Antibody design against a ribonuclease P protein

The target is the protein component of ribonuclease P from Lachnospiraceae, or possibly one domain of it. Ribonuclease P trims the 5′ ends of transfer RNA precursors.

Target sequence: MKNKDFQIIYKEGKSYANKYLVMYIRENNTDHNRLGISVSKKVGNSIVRHRLTRLIRESYRLQEEHFKRGLDIVVIAKNSAKGKSYHDIESALLHLGSLHEIIE

The binder is an antibody Fv, starting from these heavy-chain and light-chain sequences: VH: QVQLQQPGAELVKPGASVKLSCKASGYTATLVFMHWVKQRPGRGLEWIGRIFTEFDRTAYNEKFKSKATLTVDKPSSTAYMALSSLTSADSAVYYCARIELGGGKYSSYWGQGTTLTVSS VL: QAVVTQESALTTSPGETVTLTCRSSTGAGARGSYGNWVQEKPDHLFTGLIGGKGRRFPGVPARFSGSLIGDKAALTITGGQTEDEAIYFCALRYDRVRVFGGGTKLTVL

The two are predicted to dock like this:
């Protein structure tokens, strides 16, 4: 996803948050999903941010079959996500999917 | 290995309700879909619904939305399906099927089924 | 309501490769899902074989594979064995709902 896509979804998308993540969703009129990931510099250094991005991306890759199709999805890591395990991040992702009612 | 324990048979009268159980034993995961499936002779399988047990989020086949209610008791690792206003059309074998997720785990388990007989 | 169609019966021989298919009447349910595949053996012994994205569940023999062929979900048994004689159901997903096909009886002779 490009920077303009992020701005559109932040402005027009539906959002929920939990302890570790924020998720925005918006319908995209296609039959597939797009994922964007945002980790602020306030969360940590480049090593921390890259790790969190990998954990979110890998958990989404393994679990996306359970999501409704046709969505642009942006996931934002919160400061509290720093140092959390793959399992914690995966659970947080699926929890947000359930709150958005997009877990199928 | 996880095992799913279902009662073998239930006999109930028309108009009554029943609550079918599915207990997971052995070791269990935290991210679980529990599905329920109906089988009648010559009619194949019908998906009733599922519950995402960690978050108590359900989805139902529209055909069963007014018939079935899915719940879970997390401490006992037991899923339940309540069936209401029973008729002879509800006589069937009912299976629970469990999908465990998370941590690279991706596992499927099936119960042996409960034979429900609705008879006056 | 969408209808999911499978071959009613197929015959194969030990060592042969056989492909079972699963098609939605609307075409939408098979795209990107690969179908979920379940084996039924006597008496009512169900085993999950293939989950989403064609992933084989742990303990399922490597001869079983899931794929997409055009608008169909497919289960391929490469080098079939006599114990593979069973009924095979697929389930396709429509939003949050699953629909089973009628099942394919595989005979291994």
């Amino acid at each position: 996803m490009k920077n303009k896509d992020f701005q559109i979804i932040y402005k027009e998308g539906k959002s929920y948050a939990n302890k570790y993540l924020v998720m925005y969703i918006r319908e995209n009129n296609t039959d597939h999903n797009r994922l964007g990931i945002s980790v602020s510099k306030k969360v940590g250094n480049s090593i921390v941010r890259h790790r969190l991005t990998r954990l979110i991306r890998e958990s989404y890759r393994l679990q996306e079959e359970h999501f409704k199709r046709g969505l642009d999805i942006v996931v934002i890591a919160k400061n509290s996500a720093k140092g959390k395990s793959y399992h914690d991040i995966e659970s947080a992702l699926l929890h947000l999917g359930s709150l958005h009612e997009i877990i199928e | 290995q996880v095992q799913l324990q279902q009662p073998g048979a239930e006999l109930v009268k028309p108009g009554a309700s029943v609550k079918l159980s599915c207990k997971a034993s052995g070791y269990t995961a935290t991210l679980v879909f529990m599905h329920w499936v109906k089988q009648r002779p010559g009619r194949g399988l019908e998906w009733i619904g599922r519950i995402f047990t960690e978050f108590d989020r359900t989805a139902y086949n529209e055909k069963f939305k007014s018939k079935a209610t899915l719940t879970v008791d997390k401490p006992s690792s037991t899923a339940y399906m309540a069936l209401s206003s029973l008729t002879s059309a509800d006589s069937a074998v009912y299976y629970c099927a469990r999908i465990e997720l998370g941590g690279g785990k991706y596992s499927s388990y099936w119960g042996q089924g409960t034979t429900l007989t609705v008879s006056s | 309501q969408a209808v999911v169609t499978q071959e009613s019966a197929l015959t194969t021989s030990p060592g042969e490769t056989v492909t079972l298919t699963c098609r939605s009447s609307t075409g939408a349910g098979a795209r990107g899902s690969y179908g979920n595949w379940v084996q039924e053996k006597p008496d009512h012994l169900f085993t999950g074989l293939i989950g989403g994205k064609g992933r084989r569940f742990p303990g399922v023999p490597a001869r079983f594979s899931g794929s997409l062929i055009g608008d169909k979900a497919a289960l391929t048994i490469t080098g079939g064995q006599t114990e593979d004689e069973a009924i095979y159901f697929c389930a396709l997903r429509y939003d949050r709902v699953r629909v089973f096909g009628g099942g394919t009886k595989l005979t291994v002779l």

The site spans two helical stretches of the target, one bearing L62, Q63, E65 and H66, the other Y86, H87, E90, S91, L94, H95, S98 and L99. Loop residues F67, R69, E101, I103 and E104 complete it. Numbering runs sequentially along each chain, without an antibody numbering scheme.

Every structure and binding outcome here is computed, not measured. Each design makes one swap in the parent, meaning the best design so far, and is compared with it.

1. Problem: Heavy-chain Y106, in CDR-H3, only grazes target E65 and H66. Does Y106T raise predicted binding? Solution: It does, and this design becomes the parent. Threonine packs against target H66 and hydrogen-bonds to it. Hydrogen bonds also appear from the heavy-chain G104 backbone to target E90 and from light-chain R55 to the target L62 backbone, while two packing contacts elsewhere disappear. A short side chain probably places its hydroxyl where the histidine can use it, which the long tyrosine does not.

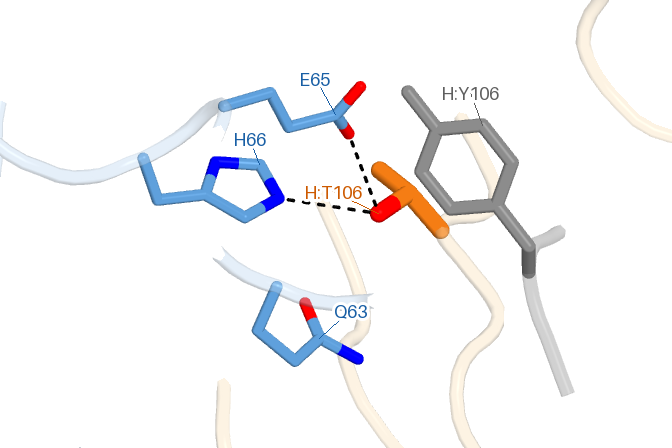
Heavy-chain Y106T beside target Q63, E65 and H66, with the old side chain gray, the new one orange and target residues blue. Dashes in these pictures mark polar contacts in a single prediction; only those that persist from model to model count as bonds in the text.

2. Problem: Light-chain S33, in CDR-L1, brushes target R69. How does S33N compare with the parent in predicted affinity? Solution: It matches the parent closely and is not kept. Asparagine finds no lasting contact, and light-chain R55 loses its bond to the target L62 backbone. The serine's marginal contact seems to contribute little.

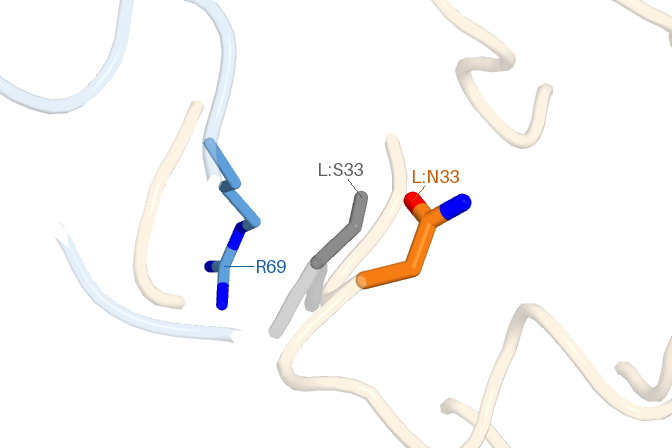
Light-chain S33N with target R69.

3. Problem: Light-chain G29, also in CDR-L1, has no stable contact with the target. Is G29R good or bad for predicted binding? Solution: Neither, so the parent stands. Arginine makes no stable contact either, and the salt bridge from light-chain R93 to target E104 drops out. The site has several glutamates, but this added positive charge is apparently too far away to pair with them.

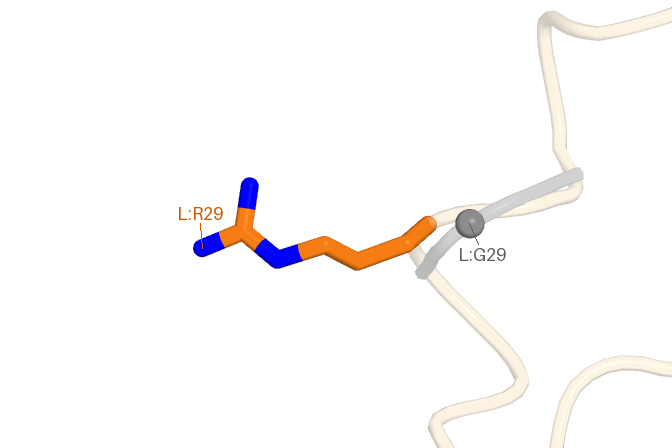
Light-chain G29R, with no target residue near enough to draw.

4. Problem: Heavy-chain G102, in CDR-H3, lies in faint contact with target Q63 and E90. What happens to predicted binding with G102A? Solution: It stays put, and glycine remains. Alanine has no consistent partner. Heavy-chain G103 and G104 both lose their backbone hydrogen bonds to target E90, while heavy-chain L31 gains packing there. Those two bonds may be dispensable, or the new packing may offset their loss.

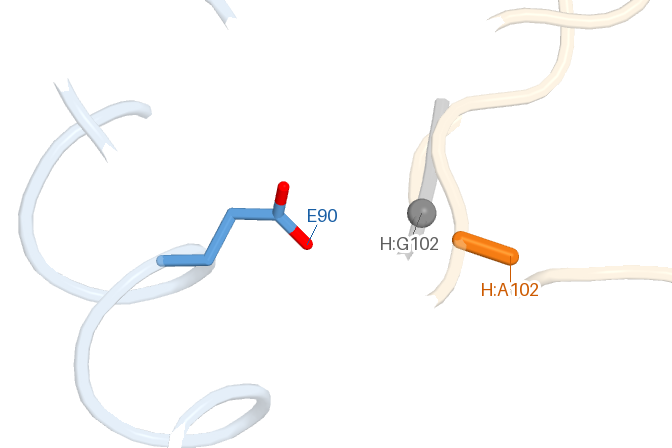
Heavy-chain G102A with target E90.

5. Problem: Heavy-chain L101, in CDR-H3, packs against target H66 and L94. Does L101N raise predicted binding? Solution: It doesn't; it lowers it sharply, and the swap is dropped. The variant cannot be placed on the target with confidence, so its contacts are unknown. Leucine bridges the site's two helical stretches, and a polar amide of similar size is probably a poor substitute in that nonpolar contact.

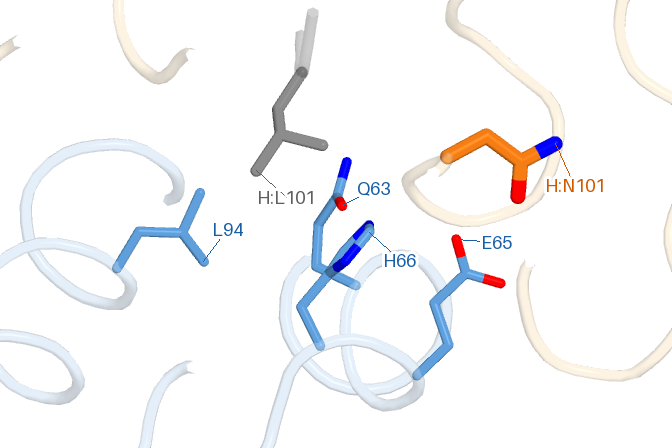
Heavy-chain L101N laid onto the parent's pose, with target Q63, E65, H66 and L94.

6. Problem: Heavy-chain L31, in CDR-H1, rests against target S91. How does L31S compare with the parent in predicted affinity? Solution: The two are about level, and leucine stays. Serine just reaches target L94. Elsewhere, heavy-chain F33 gains packing on target H66, and light-chain R31 forms a salt bridge with target D31. Unlike heavy-chain L101, this leucine appears replaceable by a polar residue.

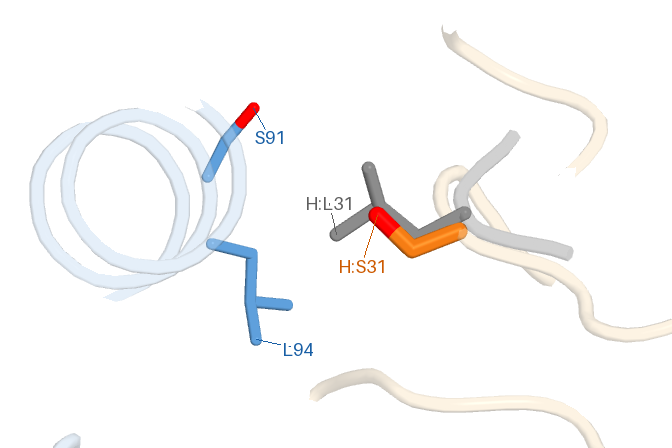
Heavy-chain L31S with target S91 and L94.

7. Problem: Heavy-chain T106 packs against target H66 and hydrogen-bonds to it. Is T106I good or bad for predicted binding? Solution: Bad, so threonine stays. Isoleucine keeps the packing but cannot make the hydrogen bond. Links from heavy-chain G104 to target E90, light-chain K53 to target E64 and light-chain R55 to target L62 also go. Both side chains branch at the beta carbon, so threonine's advantage likely lies in its hydroxyl, perhaps helped by its smaller size.

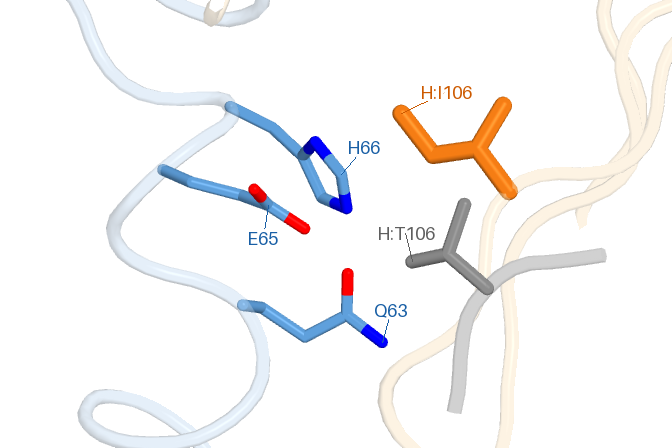
Heavy-chain T106I with target Q63, E65 and H66.

8. Problem: Heavy-chain G102 sits at the fringe of target Q63 and E90. What happens to predicted binding with G102H? Solution: It hardly moves, and the parent is unchanged. Histidine finds no lasting partner. Heavy-chain T30 gains a hydrogen bond to target H87 and heavy-chain L31 packs on target E90, but the bonds from heavy-chain G103 to target E90 and light-chain R55 to target L62 are lost. As with alanine, there seems to be room for a side chain but little for it to grip.

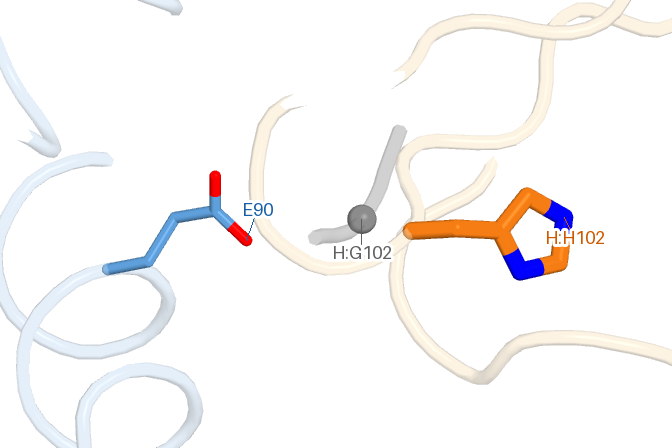
Heavy-chain G102H with target E90.

9. Problem: Light-chain R55, in CDR-L2, hydrogen-bonds to the target L62 backbone and lies near the like charge of target R61. Does R55N raise predicted binding? Solution: It doesn't; binding is flat, and arginine stays. Asparagine merely skims target E65. Light-chain K53 trades its salt bridge with target E64 for packing on target E65, and heavy-chain F52 loses contact with target S98. Relief from charge repulsion may balance the lost bonds.

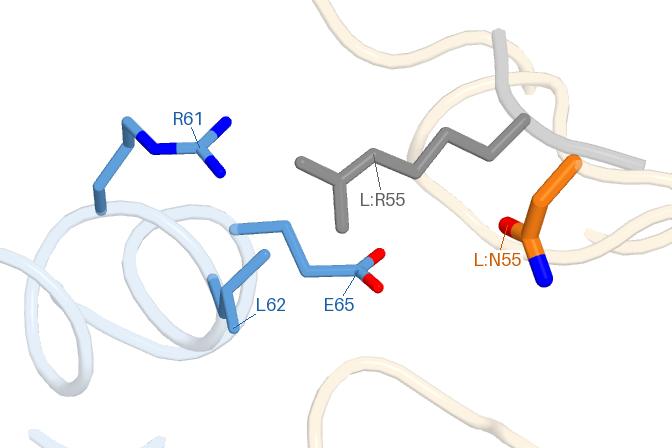
Light-chain R55N with target R61, L62 and E65.

10. Problem: Heavy-chain G103, in CDR-H3, hydrogen-bonds through its backbone to target E90. How does G103V compare with the parent in predicted affinity? Solution: It comes out much the same and is not adopted. Valine keeps the backbone bond and adds no contact of its own. Light-chain K53 gains packing on target E65, and light-chain R93 bonds to the target E104 backbone. Because this position binds through its main chain, its side chain may matter little.

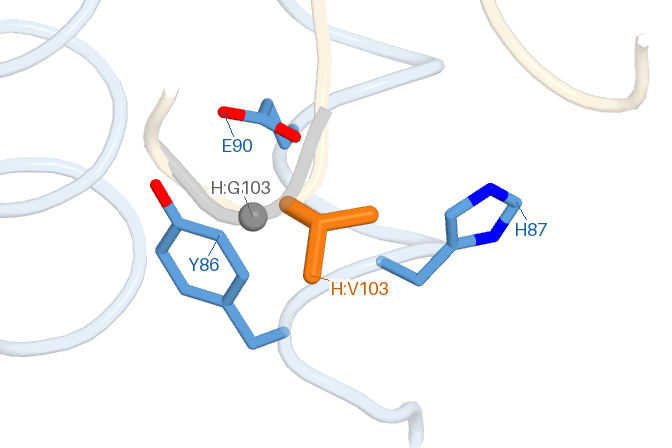
Heavy-chain G103V with target Y86, H87 and E90.

11. Problem: Light-chain R55 still reaches the target L62 backbone, close to target R61. Is R55F good or bad for predicted binding? Solution: Bad, and the swap is discarded. Phenylalanine makes only glancing contact with target R61. Light-chain K53 gains packing on target E65, while heavy-chain R50 loses its bond to the target I103 backbone. Asparagine also gives up the bond to target L62, without penalty, so the likelier trouble is a nonpolar ring in charged surroundings.

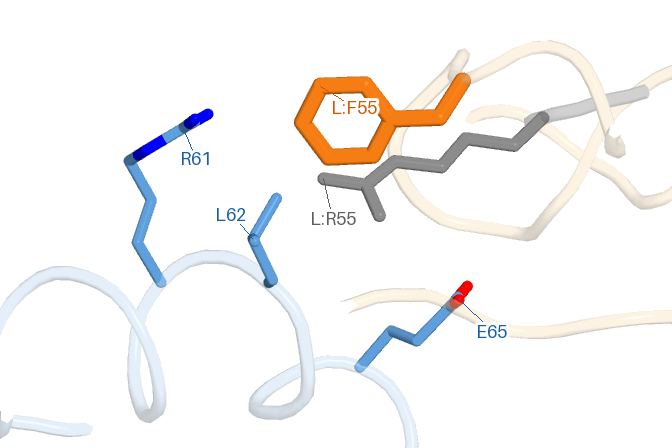
Light-chain R55F with target R61, L62 and E65.

12. Problem: Light-chain R93, in CDR-L3, packs against and forms a salt bridge with target E104, hydrogen-bonds to the target E65 backbone, and sits near positively charged target R69. What happens to predicted binding with R93W? Solution: It holds steady, and arginine is retained. Tryptophan keeps only the packing on target E104. Among other shifts, heavy-chain L31 gains packing on target H87 and E90, and heavy-chain F52 leaves target I103. Less repulsion and new packing may make up for the missing polar bonds.

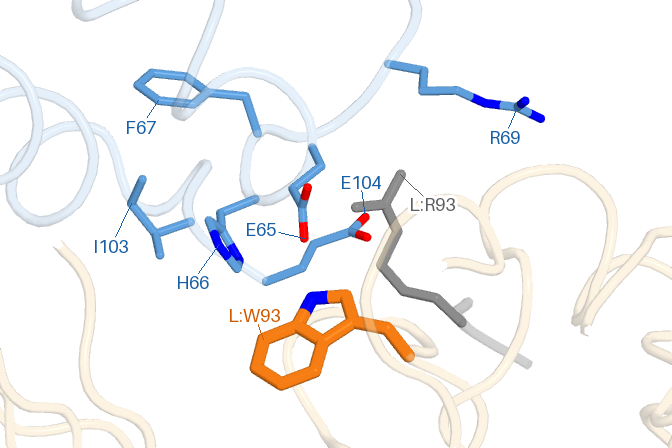
Light-chain R93W with target E65, H66, F67, R69, I103 and E104.

13. Problem: Light-chain K53, in CDR-L2, forms a salt bridge with target E64. Does K53S raise predicted binding? Solution: It does, making this design the parent. Serine packs against target E65 and hydrogen-bonds to it through both side chain and backbone. Heavy-chain R50 replaces light-chain R93 as the salt-bridge partner of target E104, letting go of the target I103 backbone. Heavy-chain T30 also gains packing on target L94, and light-chain R31 pairs with target D31. Close hydrogen bonds from a short residue plausibly outweigh a salt bridge at the tip of a flexible lysine.

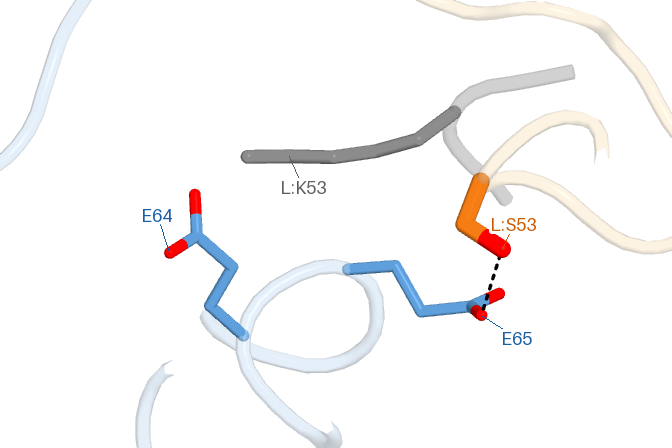
Light-chain K53S with target E64 and E65.

14. Problem: Heavy-chain F52, in CDR-H2, packs against target I103. How does F52L compare with the parent in predicted affinity? Solution: It outperforms the parent and takes its place. Leucine only brushes target S98, and the salt bridge from light-chain R31 to target D31 disappears. These contacts do not explain the gain, though a smaller nonpolar residue might let its neighbors settle more comfortably.

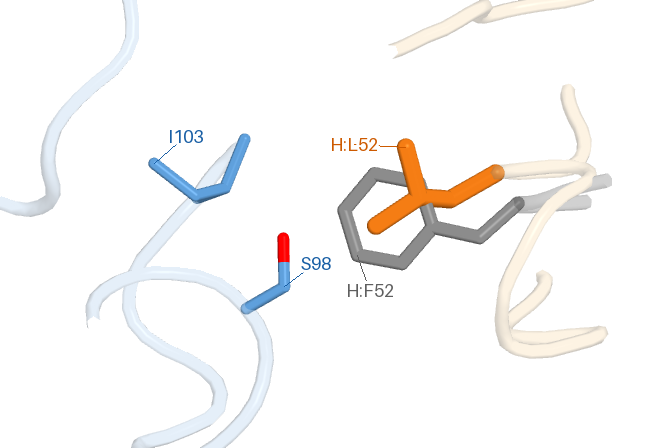
Heavy-chain F52L with target S98 and I103.

15. Problem: Light-chain R31, in CDR-L1, now just grazes target R69. Is R31I good or bad for predicted binding? Solution: Good, and the swap is carried forward. Isoleucine has no stable target contact, and light-chain R98 loses its bond to the target E104 backbone. No new contact accounts for the improvement. Removing a positive charge beside a target arginine is one possible reason.

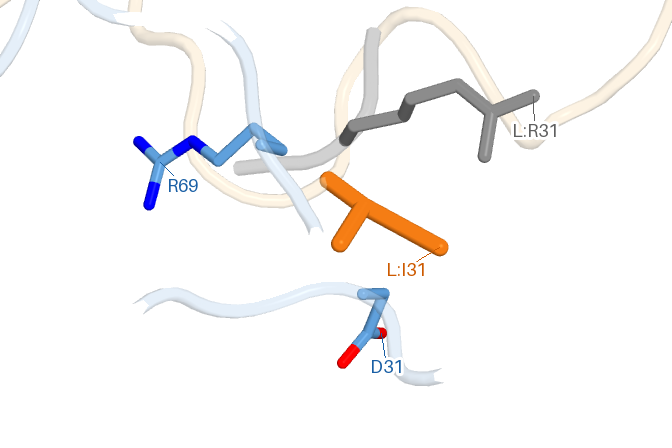
Light-chain R31I with target D31 and R69.

16. Problem: Heavy-chain G104, in CDR-H3, makes a backbone hydrogen bond to target E90. What happens to predicted binding with G104F? Solution: It falls steeply, so glycine stays. Phenylalanine packs against target Y86, but the backbone bond is gone. Among other changes, heavy-chain R50 and light-chain R96 lose their salt bridges to target E104 and E101 respectively, while light-chain R93 regains one with target E104. Design 4 loses the same backbone bond at no net cost, so the ring's bulk or the loss of glycine's flexibility is the likelier cause.

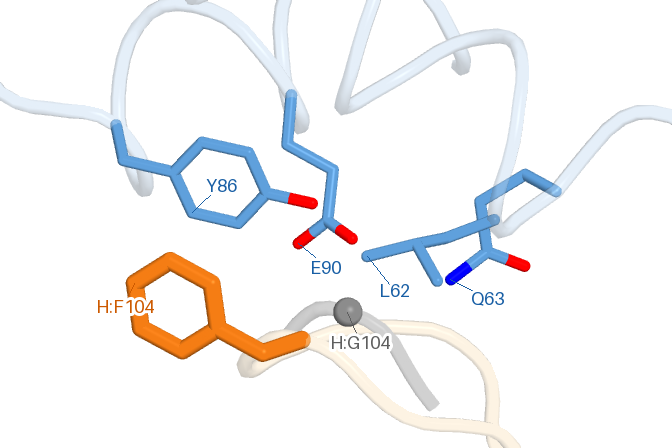
Heavy-chain G104F with target L62, Q63, Y86 and E90.

The best design overall is design 15, which carries heavy-chain F52L/Y106T and light-chain R31I/K53S. Its interface is modelled with confidence, and it is predicted to bind far better than the starting antibody.

Final sequences: VH: QVQLQQPGAELVKPGASVKLSCKASGYTATLVFMHWVKQRPGRGLEWIGRILTEFDRTAYNEKFKSKATLTVDKPSSTAYMALSSLTSADSAVYYCARIELGGGKTSSYWGQGTTLTVSS VL: QAVVTQESALTTSPGETVTLTCRSSTGAGAIGSYGNWVQEKPDHLFTGLIGGSGRRFPGVPARFSGSLIGDKAALTITGGQTEDEAIYFCALRYDRVRVFGGGTKLTVL

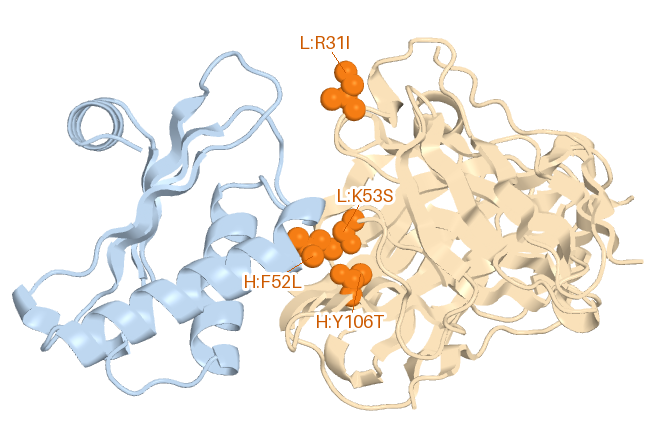
The whole final complex, with the target pale blue, the binder pale orange and side chains that differ from the start as orange spheres.

What does this target want from a binder? The predictions favor a nonpolar residue, leucine, at heavy-chain 101 to span target H66 and L94. They favor short hydroxyl-bearing side chains facing target H66 and E65: threonine at heavy-chain 106 and serine at light-chain 53. Glycine is favored at heavy-chain 104, whose backbone joins that of heavy-chain G103 in bonding to target E90. Leucine at heavy-chain 52 and isoleucine at light-chain 31 are also preferred, for less certain reasons.

In the final model, heavy-chain T30, L31, F33 and F55 pack along target S91, L94, S98 and I103, while heavy-chain R50 and light-chain R96 pair with target E104 and E101. Of these, only heavy-chain L31 is tested, and it tolerates serine.

The predictions argue against a polar amide at heavy-chain 101, a bulky ring at heavy-chain 104, a purely nonpolar side chain at heavy-chain 106 and phenylalanine at light-chain 55, where either polar residue tried will serve. The larger side chains tried at heavy-chain 102 and 103 and light-chain 29 and 33 bring no predicted gain. All four retained swaps make a side chain smaller, which suggests that this site favors close fit over added bulk.